Q: What surface does this minibinder cover on its target, the flagellar protein FlgN from Nitrospinota?

Target: MMKKQKAEIIQLLKQKQESCSRLLQKVEEQMELVNLQDESRLLGVVEAKETMVDQLNEIDRKIAEEVSSLNEATRKSLVREGAELARCIENDLEKIIAIETVCQQKIDQVKAEVVEKIMELKKGQVLLKGYGVSPRVKSKISKNV

Starting binder: MLSLREKARIAKEAGDIDALIAILDFLLPVPRRESRLKRAIERRLRYIASGDKFSDPGEPFER

Predicted structure:
Amino acid sequence: MMKKQKAEIIQLLKQKQESCSRLLQKVEEQMELVNLQDESRLLGVVEAKETMVDQLNEIDRKIAEEVSSLNEATRKSLVREGAELARCIENDLEKIIAIETVCQQKIDQVKAEVVEKIMELKKGQVLLKGYGVSPRVKSKISKNV
Amino acid sequence: MLSLREKARIAKEAGDIDALIAILDFLLPVPRRESRLKRAIERRLRYIASGDKFSDPGEPFER
Repeated sequence: MMKKQKAEIIQLLKQKQESCSRLLQKVEEQMELVNLQDESRLLGVVEAKETMVDQLNEIDRKIAEEVSSLNEATRKSLVREGAELARCIENDLEKIIAIETVCQQKIDQVKAEVVEKIMELKKGQVLLKGYGVSPRVKSKISKNV
Repeated sequence: MLSLREKARIAKEAGDIDALIAILDFLLPVPRRESRLKRAIERRLRYIASGDKFSDPGEPFER
């Protein structure tokens, strides 16, 4: 019984490793979109990544459920047998975080540029309202007409 | 297909604040959702690094 449960958990760890690998590929796709300045597709990529994290949550929930029924000796044996899979998962998660950090910085930069453009236009509108006195002297249009 | 930067440049040249606000509204949820995703991944990494590889996968990601 414990040997069968341990084998099932190892299979779940393999599924987790595969899911982390797919998530890394999606994050690399996101970086390419940002590097090519194709930021318009970012929300769709975020939604796809959220679905992949939902899948990771499900795998982790199943692992936790299966581990909860193991005795201490079997749990320690599982940690040893799954060590390489855990290392691979850790490496993929580290790469994902590194790429996400760079992507977040670049997206924040685009957002800041848009905010600055809005502020520049609003400053101009305030100035035009302040000078909208006479069309004959200055060709500025007042909203009061 | 135009990038968001190109759309923002064109909108600013046209004085189209509503178009700029639409771009901003599109972008606003992206940093928040990305930050939540990154934190969920960081929590998983911390549990693996602590040797607590199977006990708690962390908080479920919420959309």

A: It covers a long, mostly helical face of mixed nonpolar and charged side chains, plus a short loop. The binder lies against it with two helices and a looped tail. All structures and outcomes here come from computer prediction, not from laboratory measurement.

Q: The first trial makes Leu4Ile, Arg5Leu and Pro29Asp in the binder. What happens?

A: The modelled interface improves, and all three mutations enter the running best. In the first helix, Ile4 keeps the target's Glu39 as a neighbour, reaches Val110 and forms a backbone hydrogen bond with Gln37. Leu5 trades arginine's salt bridge to the target's Glu113 for nonpolar contact, and its backbone also bonds to Gln37. Position 29 has no lasting contact either way. This trial cannot divide the credit.

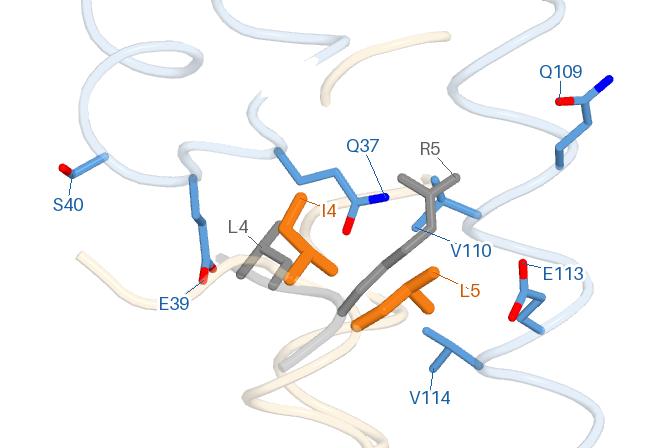
Arg5Leu and Leu4Ile near the target's Gln37, Glu39, Val110 and Glu113, with old side chains gray, new ones orange and target residues blue. Only one of the repeated predictions is pictured each time, with dashes for its possible hydrogen bonds; the text goes by what most predictions agree on, which may be fewer bonds.

Q: What does Leu27Ile do in the second helix?

A: The modelled interface deteriorates sharply, so Leu27 stays. Both side chains touch the target's Val110, Lys111 and Val114, so those contacts do not explain it. Isoleucine branches closer to the backbone and may fit this spot less well.

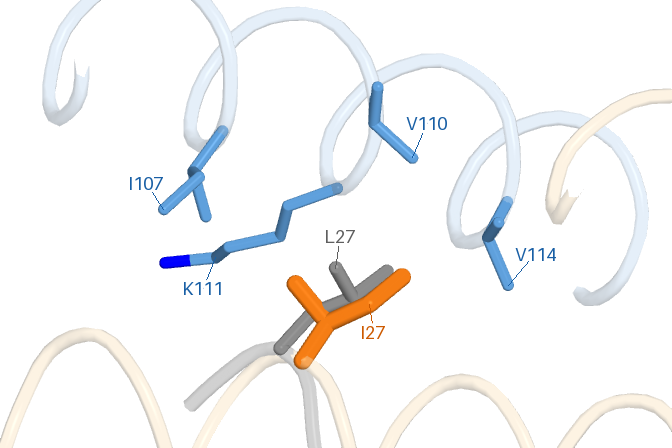
Leu27Ile beside the target's Val110, Lys111 and Val114.

Q: And Leu5Phe?

A: The modelled interface deteriorates, and Leu5 is kept. Phenylalanine retains the backbone bond to the target's Gln37 but loses leucine's packing against Gln37, Val110 and Glu113. The rigid ring probably cannot settle where leucine does.

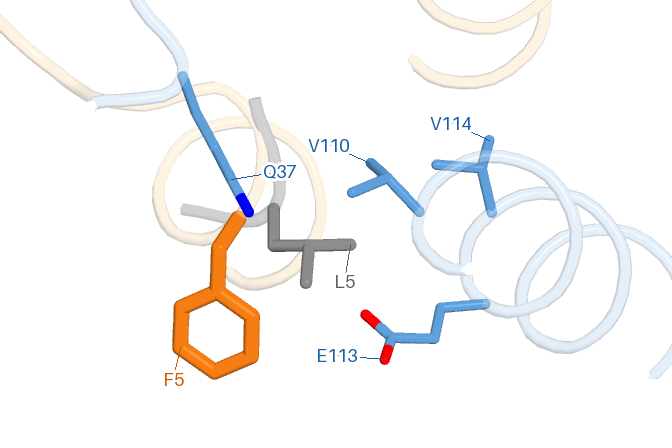
Leu5Phe with the target's Gln37, Val110 and Glu113.

Q: How does Arg44Ile fare, further along the second helix?

A: It improves the modelled interface and joins the running best. Arginine makes a salt bridge with the target's Asp60 and a hydrogen bond with Asn57, but sits near the like-charged Lys16. Isoleucine keeps only the contact with Leu56, while the binder's Ile41 shifts from the target's Leu93 toward Leu23, Val53 and Ile96. Relieved repulsion and better neighbouring packing may outweigh the lost polar bonds.

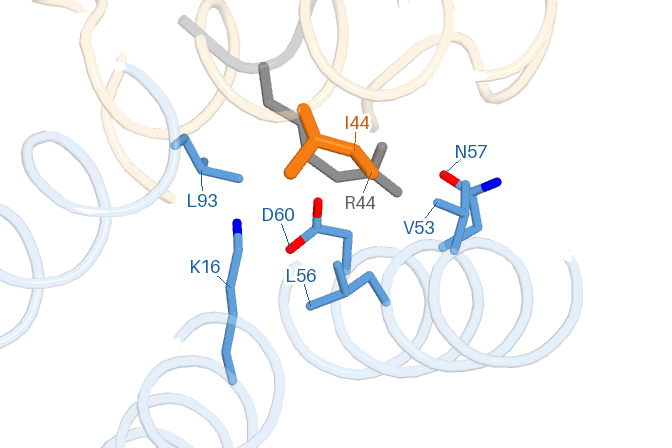
Arg44Ile among the target's Lys16, Leu56, Asn57 and Asp60.

Q: What about Leu27Tyr with Leu28Trp?

A: The pair makes the modelled interface deteriorate and is dropped. Tyr27 keeps the target's Val110 but exchanges Lys111 and Val114 for Leu42 and Ile107. Trp28, like the leucine before it, only grazes Lys111. The binder's Ile4 also loses a backbone bond to Gln37, so the added bulk may disturb the fit nearby.

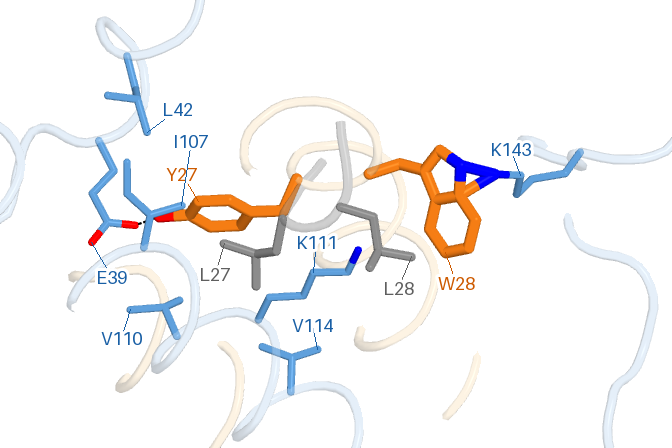
Leu27Tyr and Leu28Trp near the target's Leu42, Ile107, Val110 and Lys111.

Q: What follows from Phe54Val and Pro57Phe in the tail?

A: The modelled interface deteriorates severely, and neither is retained. Phe54 rests in a nonpolar patch formed by the target's Leu13, Val67, Leu78 and Val79, whereas valine merely brushes Arg75. Position 57 makes only glancing contact before and after. Emptying that patch is the likely cost, though the mutations are not separated.

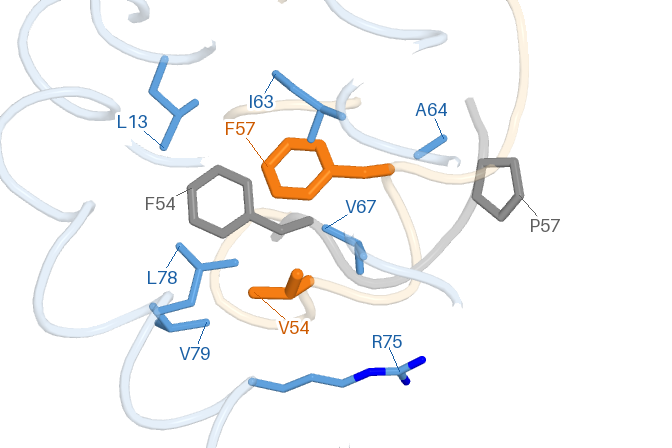
Phe54Val and Pro57Phe with the target's Leu13, Ala64, Val67, Leu78 and Val79.

Q: What is the effect of Ser3Leu, just before the first helix?

A: The modelled interface deteriorates, leaving Ser3 in place. Either residue touches the target's Gln37, but with leucine the binder's Ile4 loses its backbone-to-backbone bond to that residue. Serine often caps the start of a helix, which could help align this segment.

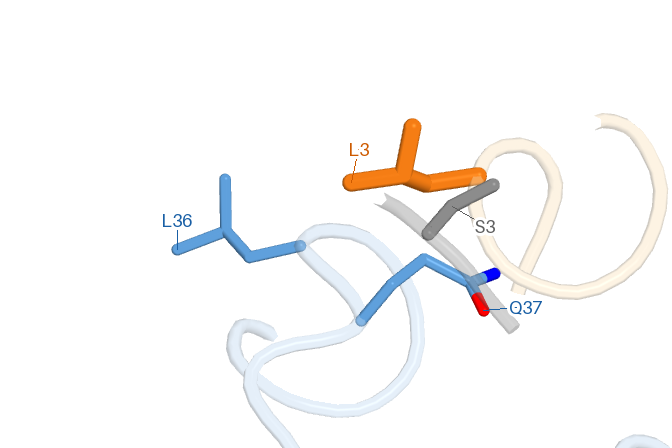
Ser3Leu beside the target's Leu36 and Gln37.

Q: Suppose Leu2His, Ile41Gln and Ile44Met come together?

A: There is a large deterioration in the modelled interface, and the set is discarded. The binder adopts a different pose. Gln41 leaves isoleucine's site among the target's Leu23, Val53, Ile96 and Ile97 and hydrogen-bonds to Lys16, while Met44 moves from Leu56 to Asp60, Ile63 and Ala64. His2 loses leucine's faint contact with Gln37. A polar group at 41 plausibly suits the original site poorly.

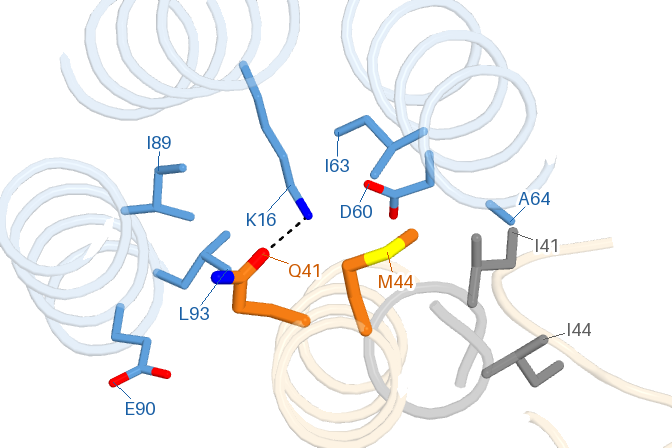
Ile41Gln and Ile44Met near the target's Lys16, Asp60, Ile63 and Leu93, with the old binder superposed on the new pose.

Q: And Ile41Lys, Ile44Asn and Tyr47Asp?

A: The modelled interface deteriorates drastically, so the running best stands. No reliable placement of the binder emerges, and new contacts cannot be read. Both isoleucines give up nonpolar sites, and aspartate replaces a tyrosine lying against the target's negatively charged Asp60. Any of these could contribute.

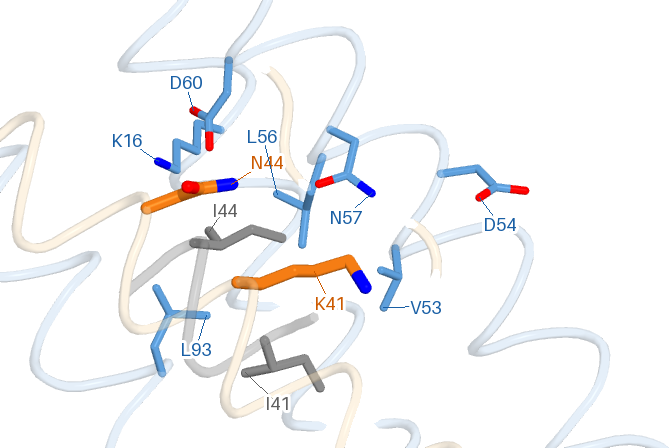
Ile41Lys and Ile44Asn near the target's Val53, Leu56 and Asp60, with the variant superposed on the earlier pose.

Q: How do Met1Leu and Leu27Glu turn out?

A: They bring a steep deterioration of the modelled interface and are rejected. The binder's position is again uncertain. Met1 touches the target's Asp38, while Leu27 covers Val110, Lys111 and Val114. Putting a charge against those valines seems the likelier problem.

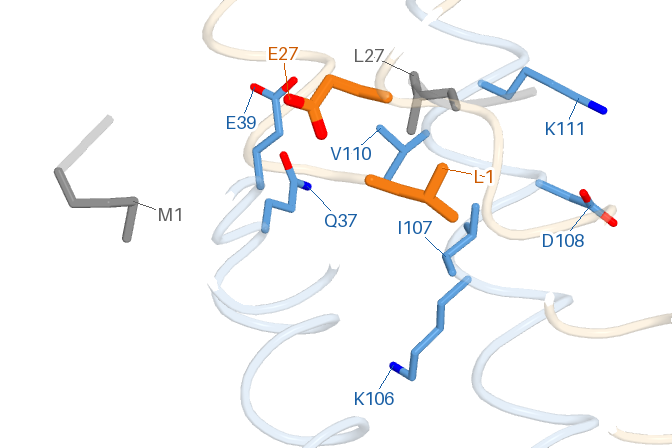
Met1Leu and Leu27Glu near the target's Gln37, Val110 and Lys111, with the variant overlaid on the earlier pose.

Q: What comes of Ser35Ala with Leu37Phe?

A: The modelled interface is essentially unchanged, and the pair is not adopted. Position 35 skims the target's Gln104 either way. Phe37 keeps leucine's contacts with Lys49 and Val53 and extends to Leu23, Val27, Ile96 and Glu100. However, the binder's Ile41 loses Leu23 and Val53, so the ring may just take over its neighbour's packing.

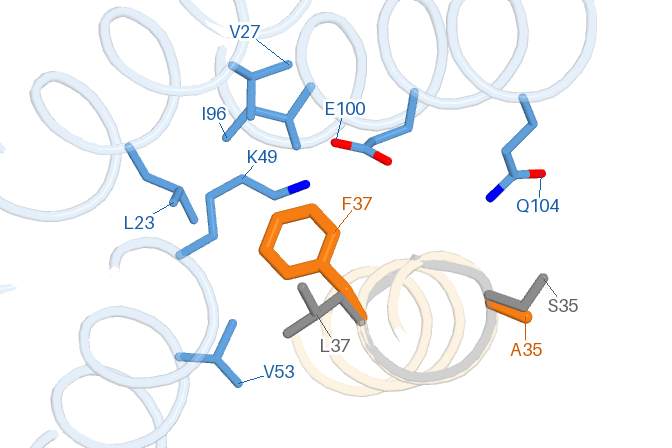
Leu37Phe and Ser35Ala with the target's Leu23, Val53, Ile96 and Gln104.

Q: What if Ile4Leu restores the original residue?

A: The modelled interface deteriorates, so Ile4 remains. Leucine touches the target's Glu39 but loses Val110 and the backbone-to-backbone bond with Gln37. This single reversal suggests that isoleucine contributes to the first trial's gain.

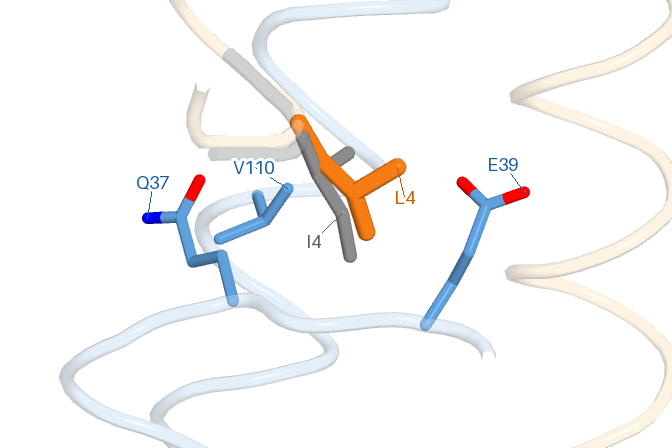
Ile4Leu among the target's Gln37, Glu39 and Val110.

Q: How about Leu5Glu, Leu24Tyr and Phe54Gln?

A: Together they cause the modelled interface to deteriorate, and none is kept. Glu5 loses leucine's hold on the target's Gln37 and brings a like charge near Glu113. Tyr24 retains Lys111 and Val115 but loses Ile118, and Gln54 leaves phenylalanine's nonpolar patch. Each is a plausible cost.

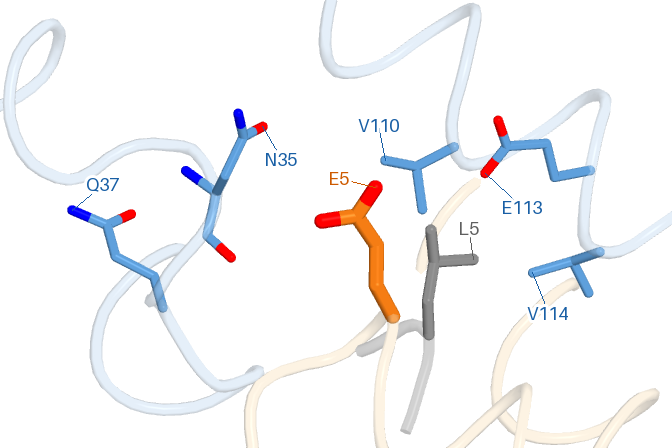
Leu5Glu near the target's Gln37, Val110 and Glu113.

Q: And Phe26Leu with Glu42Met?

A: The modelled interface deteriorates greatly, so Phe26 and Glu42 stay. Position 26 still touches the target's Glu39, and position 42 still touches Ile97. The contacts leave the loss unexplained.

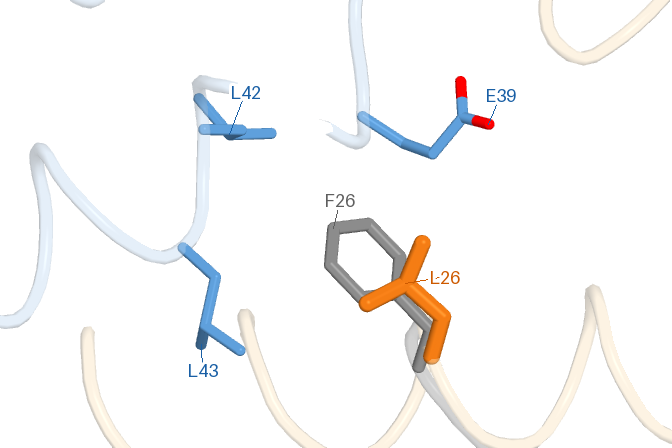
Phe26Leu beside the target's Glu39, Leu42 and Leu43.

Q: What does Ala49Glu change?

A: The modelled interface holds about level, and Ala49 is retained. Glutamate keeps alanine's contact with the target's Glu90 and approaches the like-charged Glu94. At this end of the helix, it may have room to turn toward water.

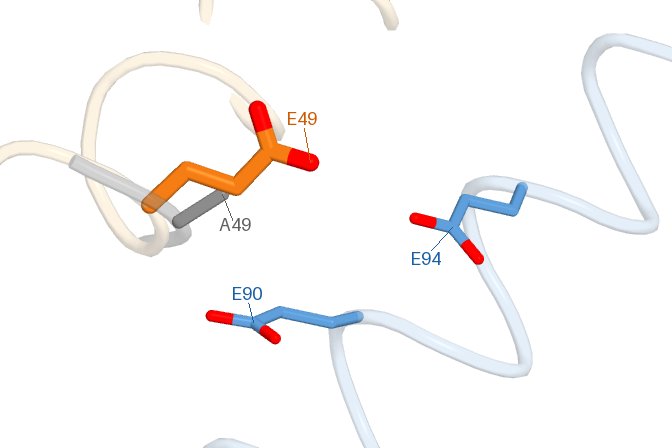
Ala49Glu with the target's Glu90 and Glu94.

Q: What happens with Leu45Ile?

A: The modelled interface deteriorates, and Leu45 stays. Isoleucine keeps the target's Leu93 and Glu94 but loses Glu90, while the binder's Ile41 loses Leu23 and Ile96. The altered branching appears to unsettle packing along the helix.

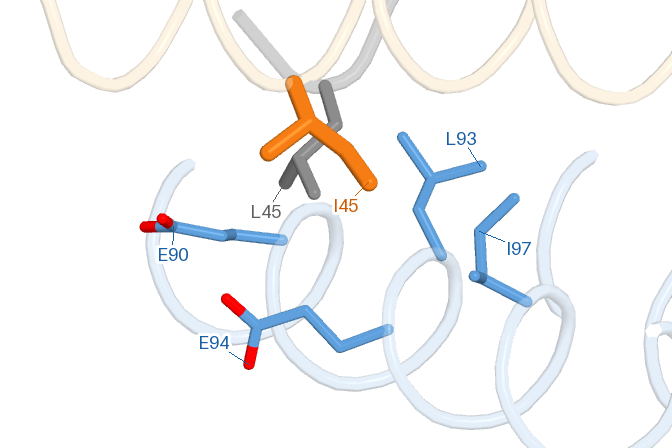
Leu45Ile against the target's Glu90, Leu93, Glu94 and Ile97.

Q: What do Pro31Gln and Glu34Ser do?

A: With these, the modelled interface improves, and both pass into the running best. Pro31 touches the target's Ile107, whereas Gln31 hydrogen-bonds to Asp108 and Lys111. Ser34 gives up glutamate's salt bridge to the target's Lys49 but removes a like charge near Glu100. The new bonds, reduced repulsion or removal of a proline from the helix could each help.

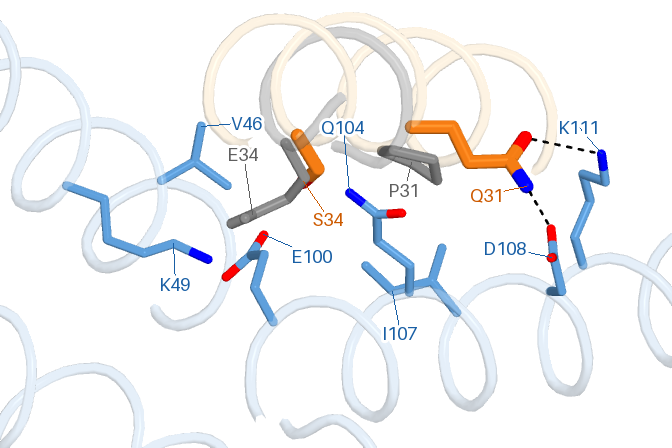
Glu34Ser and Pro31Gln near the target's Lys49, Glu100, Asp108 and Lys111.

Q: And Pro57Leu?

A: The modelled interface stays much the same, so Pro57 remains. Leucine exchanges proline's contact with the target's Ala64 for one with Asp60, apparently an even trade.

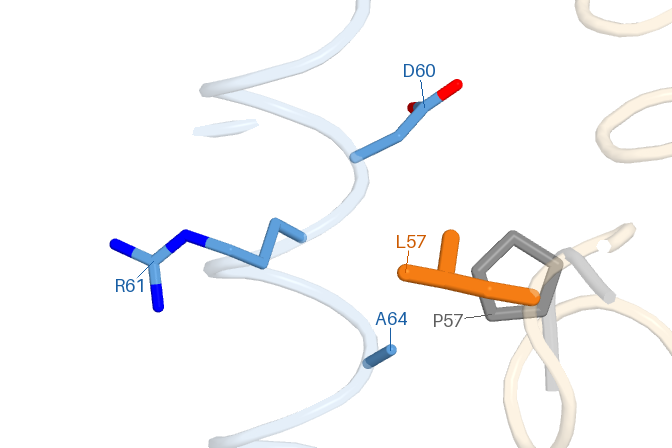
Pro57Leu near the target's Asp60 and Ala64.

Q: Which design is best overall?

A: The one carrying Leu4Ile, Arg5Leu, Pro29Asp, Pro31Gln, Glu34Ser and Arg44Ile. Its interface is confidently predicted and improves greatly on the starting model.

Final binder: MLSILEKARIAKEAGDIDALIAILDFLLDVQRRSSRLKRAIERILRYIASGDKFSDPGEPFER

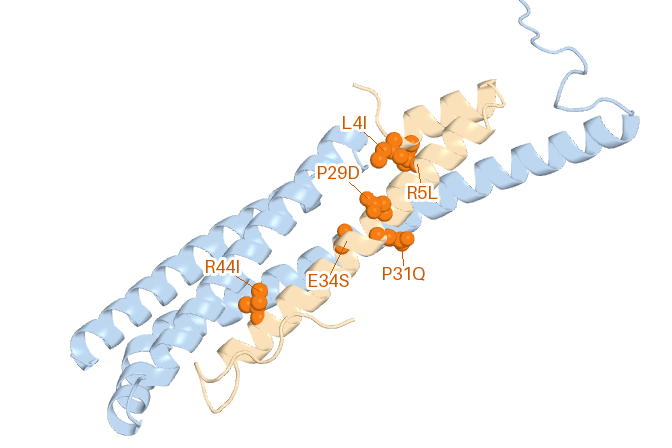
The whole final complex, with the target pale blue, the binder pale orange and side chains that differ from the start as orange spheres.

Q: What does this target want from a binder?

A: The predictions favor nonpolar side chains of particular shapes along the whole face. At one end, the binder's Ile4 and Leu5 cover the target's Val110, with Ser3 alongside and a backbone bond to Gln37. Binder Leu27 suits the Val110 and Lys111 site. Further along, binder Ile41 fits among the target's Leu23, Val53, Ile96 and Ile97, Ile44 meets Leu56, and Leu45 meets Leu93. In the tail, the Phe54 ring fills the target's patch around Leu13, Val67 and Leu78. Glutamine at binder position 31, bonding to Asp108 and Lys111, is favored together with a small, neutral residue at 34.

The predictions disfavor swapping leucine and isoleucine at 4, 27 or 45, a ring at 5, and leucine at 3. Combinations that put polar residues at 27, 41 or 54 also fare poorly, as does replacing Phe26 and Glu42 together. A salt bridge with a like charge beside it, as at 34 and 44, need not be preserved.